# Side-chain substitutions in a nanobody designed against Geoglobus Pcc1

Target, the transcription factor Pcc1 from Geoglobus: MRAKIEISGKKDWLRILKEIFVEKPEDRRSRAKVYLTDEKFVIEIIADDLIALRASVNSYLRLIRACIGTLEVIENG

Starting nanobody: QVQLQESGGGLVQPGGSLRLSCAASGSSVPILMRGWYRQPPGKQREWVATILSRGTIYYADSVKGRFAISRDNAKNTVYLQMNDLKPEDTAVYYCNAVWLDGASWGQGTQVTVSS

Co-folded model of the target and the binder:
Amino acid sequence: MRAKIEISGKKDWLRILKEIFVEKPEDRRSRAKVYLTDEKFVIEIIADDLIALRASVNSYLRLIRACIGTLEVIENG
Amino acid sequence: QVQLQESGGGLVQPGGSLRLSCAASGSSVPILMRGWYRQPPGKQREWVATILSRGTIYYADSVKGRFAISRDNAKNTVYLQMNDLKPEDTAVYYCNAVWLDGASWGQGTQVTVSS
Repeated sequence: MRAKIEISGKKDWLRILKEIFVEKPEDRRSRAKVYLTDEKFVIEIIADDLIALRASVNSYLRLIRACIGTLEVIENG
Repeated sequence: QVQLQESGGGLVQPGGSLRLSCAASGSSVPILMRGWYRQPPGKQREWVATILSRGTIYYADSVKGRFAISRDNAKNTVYLQMNDLKPEDTAVYYCNAVWLDGASWGQGTQVTVSS
């Protein structure tokens, strides 16, 4: 099963997110590709089943949320 | 549950130096981003410096050339070396960490720069 997360935002945020998410370990039942395009940060997830897919998507979203407060301060500072 | 403890704050004269430390303890989950923030009296918290897990470093313009962030992975500690301190650097300094499951803040350490 597959999911794709695309995030648009400030260029410095997208670069920082990519650098952080390259180090995120993969689950045994899912894989992900993390990359930048000119205007987007992209996460492509392949998982064995819907349970693994949901867990992986939620894990990425939690990390994005944890980063946003810090990234907003960097951009405004 | 990463717990953070700042230390190294104090009173210093203008032009002086201090080194702040931020020790992390608790979970064995890898820490992906560490940073320093400060809250001057009567102002909102502002960003100072960030170090990413791969070693990339960012500074606020107001501290570039005067402050240096570094880390000791064996001690799970990040440092902020503050040189050429000015009265406007007076603030409570907080460290921050981001890991896979969330973020933590320290309780803060007071830095006062005055004659």

The site was mostly helical, with a hydrophobic surface (target Ile16, Ile20, Leu63, Ala66, Val73 and Ile74) alongside acidic Glu19 and Glu23, polar Thr70, and a loop bearing Lys24 and Pro25. The binder met it with all three complementarity-determining regions (CDRs) and framework residues Tyr37 and Trp47. Numbering is sequential along each chain, not by an antibody scheme.

All structures and effects were computed, not determined by experiment. Each trial placed substitutions in the best binder so far, termed the parent.

Trial 1. The Thr56Arg variant's predicted affinity was maintained. In CDR2, Thr56 had hydrogen-bonded to target Glu19. Arginine could in principle pair with that carboxylate, but the variant could not be placed reliably on the target, and it was not kept.

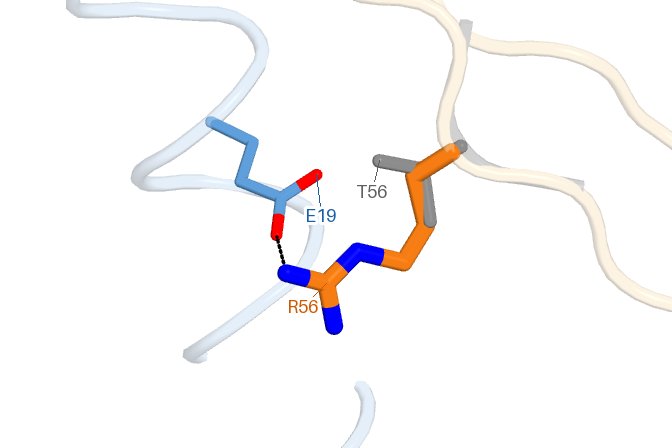
Thr56Arg near target Glu19, with the old side chain gray, the new one orange and target residues blue. Dashes in these pictures mark polar contacts in a single prediction; only those that persist from model to model count as bonds in the text.

Trial 2. For Tyr58Asp/Gly102Asn, the prediction was weaker binding, and the parent stood. Tyr58 of CDR2 had rested on target Ile16, while Gly102 of CDR3 only grazed target Ala66. The new contacts were uncertain, but replacing an aromatic ring with a charge beside isoleucine may have been costly.

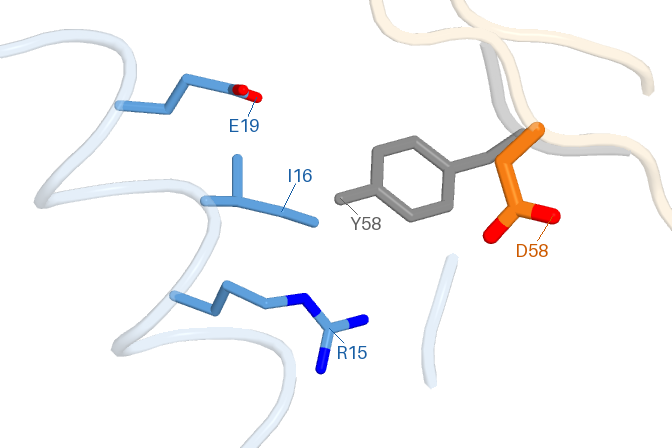
Tyr58Asp, overlaid on the earlier pose, with target Arg15, Ile16 and Glu19.

Trial 3. Carrying Asn96Thr/Val98Met, the binder was probably weaker than the parent, and it was dropped. In CDR3, Asn96 had hydrogen-bonded to target Thr70, and Val98 had touched target Ala66. Shorter threonine might miss that bond, although no dependable structure emerged and the two effects could not be separated.

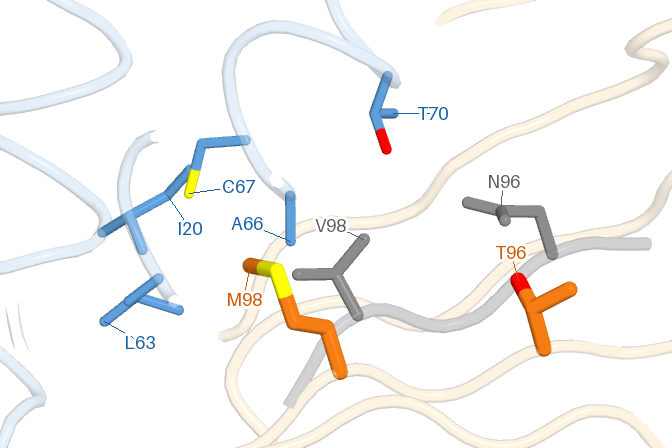
Asn96Thr/Val98Met with target Leu63, Ala66, Cys67 and Thr70.

Trial 4. According to the model, Leu100Gly/Gly102Thr left binding essentially unaffected, so the parent remained. Leu100 of CDR3 had lain against target Lys24 and Pro25, and Gly102 had skimmed target Ala66. The variant's pose was unresolved, but the outcome suggested that the leucine was dispensable.

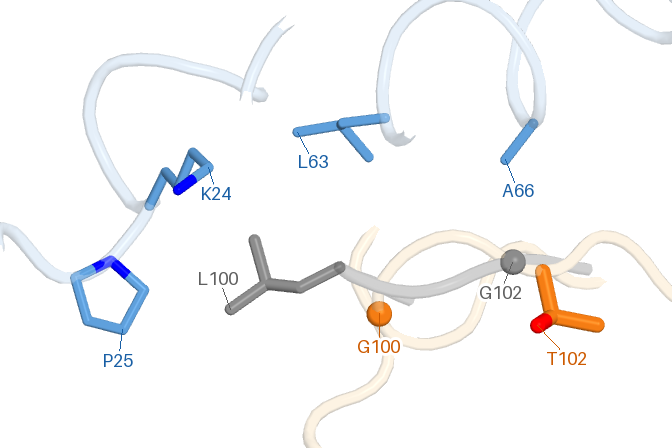
Leu100Gly/Gly102Thr with target Lys24, Pro25, Leu63 and Ala66.

Trial 5. The Val98Leu/Leu100Ala variant's predicted affinity increased, and it became the parent. Where valine had met target Ala66, the longer leucine reached hydrophobic Leu63. Ala100 still touched target Lys24 but gave up Pro25, which binder Pro30 now contacted. Binder Leu52 and Tyr58 gained target Ile20 and Ile74, respectively, while binder Tyr37 left target Val73 and binder Ser53 lost its hydrogen bond to target Glu23. Better nonpolar packing plausibly outweighed these losses.

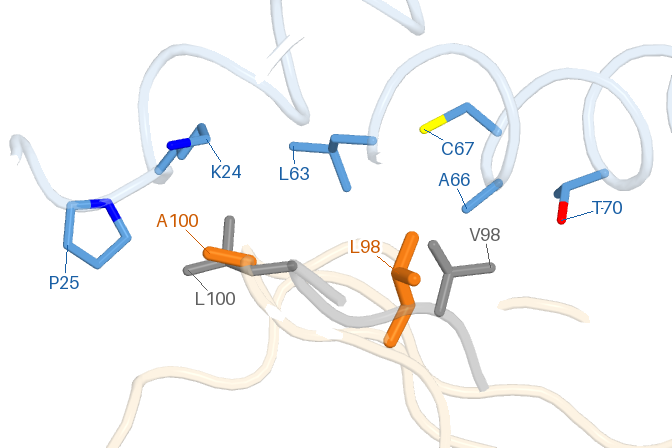
Val98Leu/Leu100Ala with target Lys24, Pro25, Leu63 and Ala66.

Trial 6. For Leu52Tyr/Arg54Ser/Tyr58Trp, the forecast was much weaker binding, and the set was rejected. In CDR2, Leu52 had contacted target Glu19 and Ile20, Arg54 had formed a salt bridge with target Glu23, and Tyr58 had covered target Ile16 and Ile74. Serine cannot supply that charge pair, and tyrosine may have crowded position 52, but no trustworthy pose tested either idea.

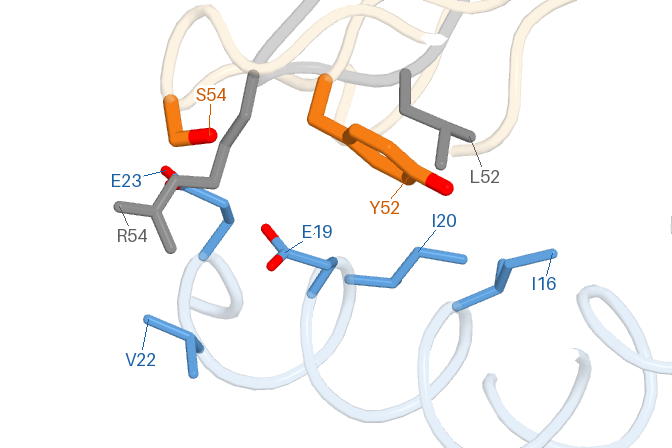
Leu52Tyr/Arg54Ser with target Glu19, Ile20 and Glu23.

Trial 7. Carrying Thr56Arg/Tyr58Trp/Asp101Thr, the binder was predicted to be stronger and replaced the parent. Arg56 turned the hydrogen bond with target Glu19 into a salt bridge and also leaned on Ile16. Trp58 kept target Ile16 and Ile74 under a broader ring. In CDR3, Thr101 brushed target Ser59 and Arg62, where aspartate had made no steady contact. Binder Thr50 gained target Ile74, and binder Leu52 lost target Glu19. Since Thr56Arg alone had been neutral in trial 1, any benefit from it apparently depended on other substitutions.

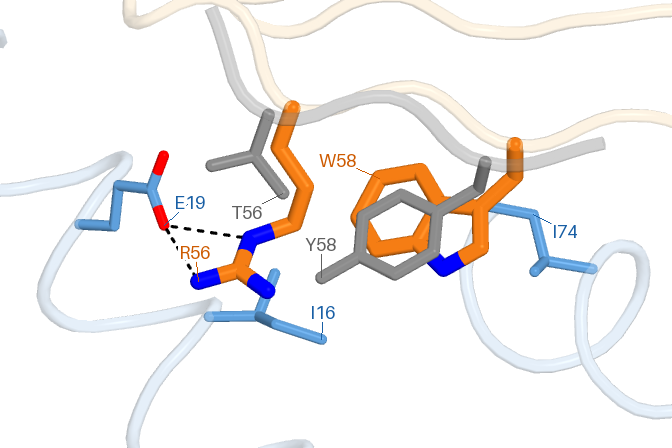
Thr56Arg/Tyr58Trp with target Ile16, Glu19 and Ile74.

Trial 8. In the model, Thr50Tyr/Leu52Tyr/Trp58Phe sharply decreased binding, and the parent was retained. These CDR2 positions had covered target Ile74, Ile20 and Ile16. Two added rings may have overfilled that surface, though the variant's placement was doubtful. Both variants containing Tyr52 had fared badly, but neither isolated it.

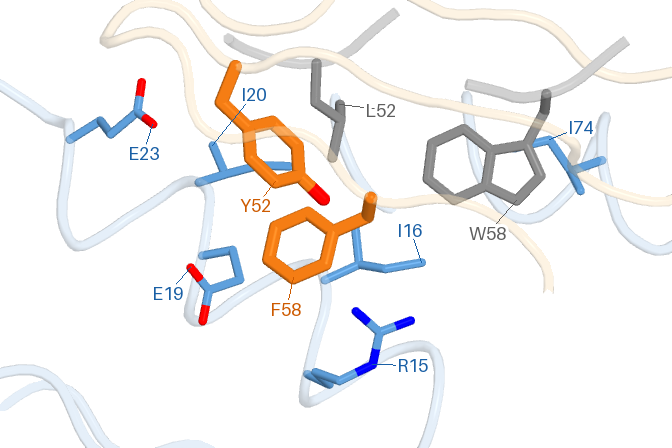
Leu52Tyr/Trp58Phe with target Ile16, Ile20 and Ile74.

Trial 9. The Arg56Thr/Ala100Leu variant's predicted affinity fell steeply, and it was discarded. Restoring these starting residues removed the arginine paired with target Glu19 and returned bulk beside target Lys24. Either might have mattered in the altered interface, and no convincing pose distinguished them.

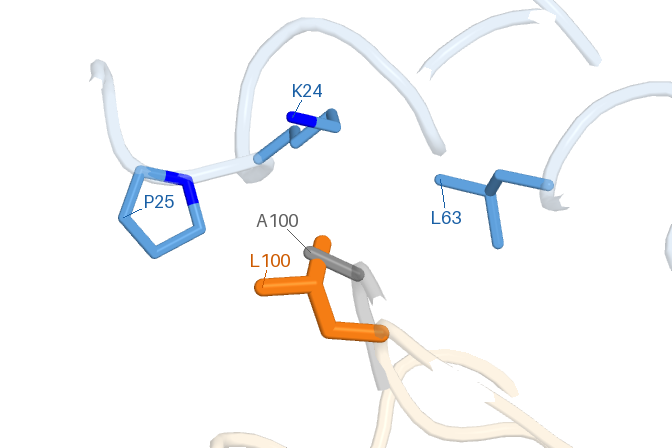
Ala100Leu with target Lys24, Pro25 and Leu63.

Trial 10. For Thr50His, the prediction was far weaker binding, so threonine stayed. Thr50 had fitted against target Ile74. The histidine's contacts could not be established, but this single change suggested little room for a polar ring there, consistent with the result involving Tyr50.

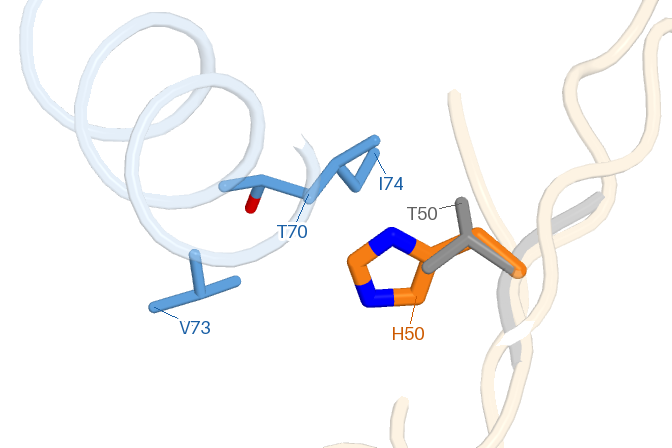
Thr50His, overlaid on the earlier pose, with target Thr70, Val73 and Ile74.

Trial 11. Carrying Leu98Phe, the binder was probably much weaker than the parent, which was kept. Leu98 had by then nestled against both Leu63 and Ala66 of the target. Phenylalanine is also hydrophobic, so its rigid bulk was the likelier problem, although the complex could not be modelled with confidence.

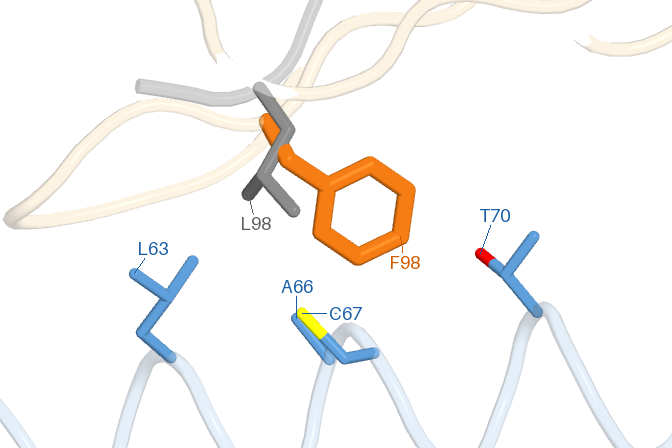
Leu98Phe with target Leu63, Ala66, Cys67 and Thr70.

Trial 12. According to the model, Arg56Tyr/Leu98Val/Thr101Phe greatly decreased binding, and none was adopted. The set removed the charge facing target Glu19, shortened the side chain reaching target Leu63, and put a ring where threonine had barely met target Ser59 and Arg62. With the pose uncertain, the loss could not be apportioned.

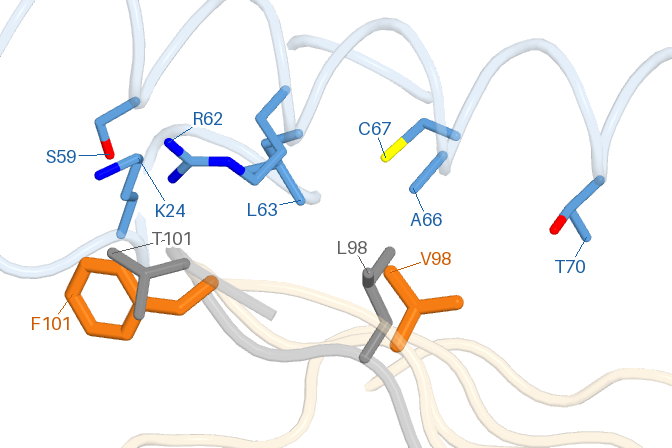
Leu98Val/Thr101Phe with target Ser59, Arg62, Leu63 and Ala66.

Trial 13. The Ser53Asn/Arg56Glu/Thr101Val variant's computed affinity dropped sharply, leaving the parent in place. Ser53 of CDR2 had only light contact with target Glu23, as did Thr101 with target Ser59 and Arg62. Glu56 would set a negative charge against target Glu19, making repulsion a plausible cause, though no reliable structure supported it.

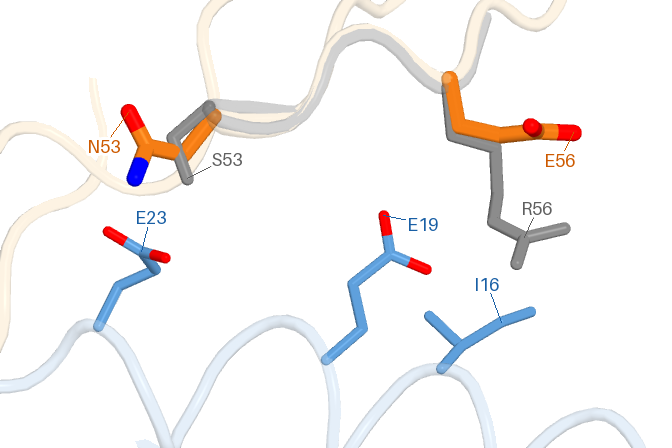
Ser53Asn/Arg56Glu, overlaid on the earlier pose, with target Ile16, Glu19 and Glu23.

Trial 14. For Leu98Val, the forecast was much weaker binding, and leucine was retained. Valine still touched target Ala66 but no longer reached Leu63. Binder Trp47, Thr50 and Arg54 also lost contact with target Gly77, Ile74 and Glu19, respectively, while binder Leu52 regained Glu19. Leucine's reach thus appeared to help seat the wider interface, and its loss could by itself account for trial 12.

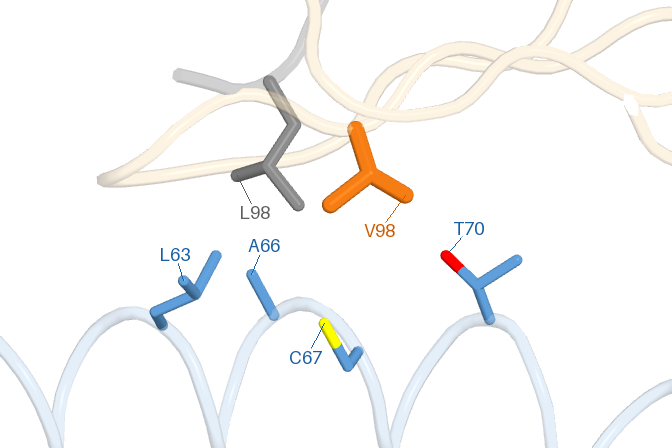
Leu98Val with target Leu63, Ala66, Cys67 and Thr70.

Trial 15. Carrying Met33Val/Arg54Met/Arg56Leu, the binder was expected to be far weaker, and it was set aside. Met33 of CDR1 had lain on target Thr70, and the arginines had paired with target Glu23 and Glu19. Nonpolar replacements cannot form those salt bridges, a likely cost, although the variant's binding mode remained unclear.

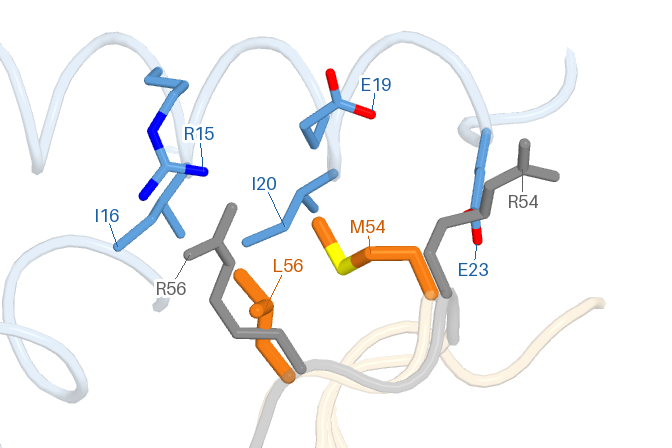
Arg54Met/Arg56Leu with target Ile16, Glu19 and Glu23.

Trial 16. In the model, Pro30Lys increased binding, and the variant became the parent. This CDR1 position moved from touching target Pro25 to lying against target Glu23. No salt bridge was seen, but a flexible, positive side chain plausibly suited the acidic surroundings.

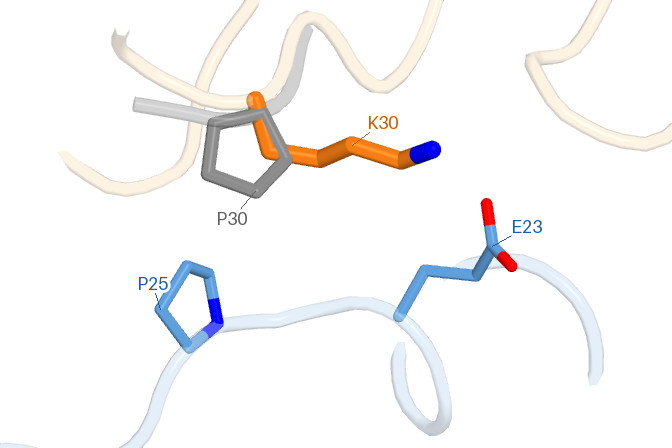
Pro30Lys with target Glu23 and Pro25.

Trial 17. The Tyr59Arg/Trp99Tyr variant's predicted affinity was about unchanged, and it was not carried forward. CDR2 position 59 made no lasting target contact with either residue, and both rings at CDR3 position 99 merely grazed target Leu63. Their peripheral location probably explained the tolerance.

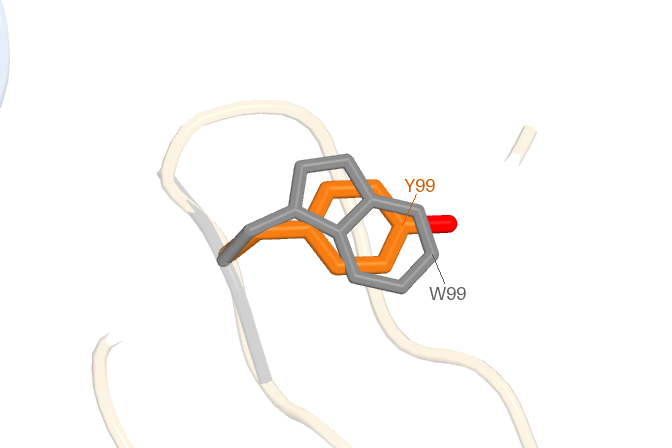
Trp99Tyr, with no target residue close enough to be drawn.

Trial 18. For Lys30Tyr/Met33Thr/Trp58Ile, the prediction was far weaker binding, and the parent stood. Tyr30 lost target Glu23, Thr33 met target Ile20 instead of Thr70, and Ile58 kept target Ile16 but exchanged Ile74 for Glu19. The binder shifted, and its Leu32 left target Ile20, Glu23 and Leu63. New framework contacts, including a hydrogen bond from Gln44 to the backbone of target Gly77, apparently did not compensate.

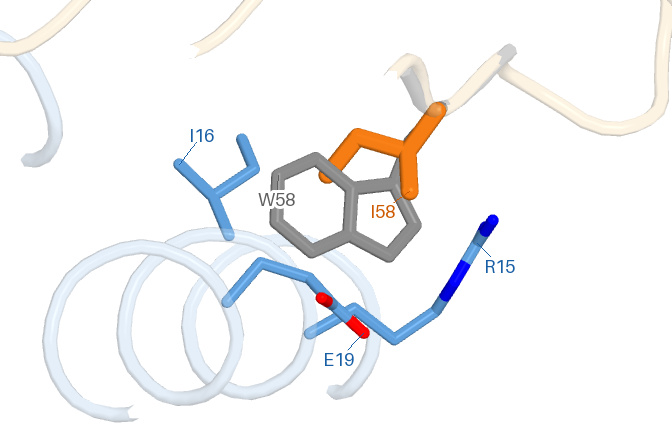
Trp58Ile with target Arg15, Ile16 and Glu19, the old binder overlaid on the new pose.

The best design came from trial 16 and carried Pro30Lys/Thr56Arg/Tyr58Trp/Val98Leu/Leu100Ala/Asp101Thr. Its interface was modelled with confidence, and it was predicted to bind far better than the starting nanobody.

Final nanobody: QVQLQESGGGLVQPGGSLRLSCAASGSSVKILMRGWYRQPPGKQREWVATILSRGRIWYADSVKGRFAISRDNAKNTVYLQMNDLKPEDTAVYYCNALWATGASWGQGTQVTVSS

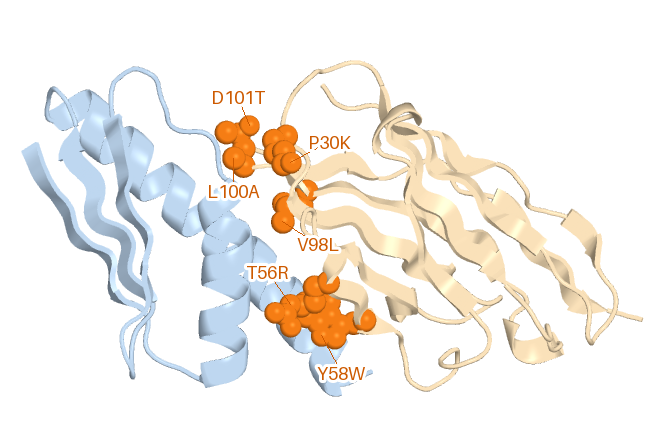
The final complex, with the target pale blue, the binder pale orange and side chains differing from the start as orange spheres.

Overall, the predictions favored closely fitted nonpolar contacts bordered by positive charge. Binder position 98 was best served by leucine, spanning target Leu63 and Ala66, and position 50 by compact threonine against target Ile74. Binder Leu32 and Leu52 covered target Ile20, Met33 met target Thr70, and aromatic Trp47 and Trp58 shared target Ile74, although these were not tested singly. At the acidic edge, the models favored binder Arg56 facing target Glu19, and binder Lys30 and Arg54 facing target Glu23, with only the lysine's benefit isolated. Small alanine sufficed at binder position 100, and positions 59 and 99 appeared tolerant.

The predictions argued against rings at binder position 50 and either valine or phenylalanine at 98. Less directly, they disfavored tyrosine at 52, aspartate or isoleucine at 58, and removing or reversing the positive charges that faced the target's glutamates.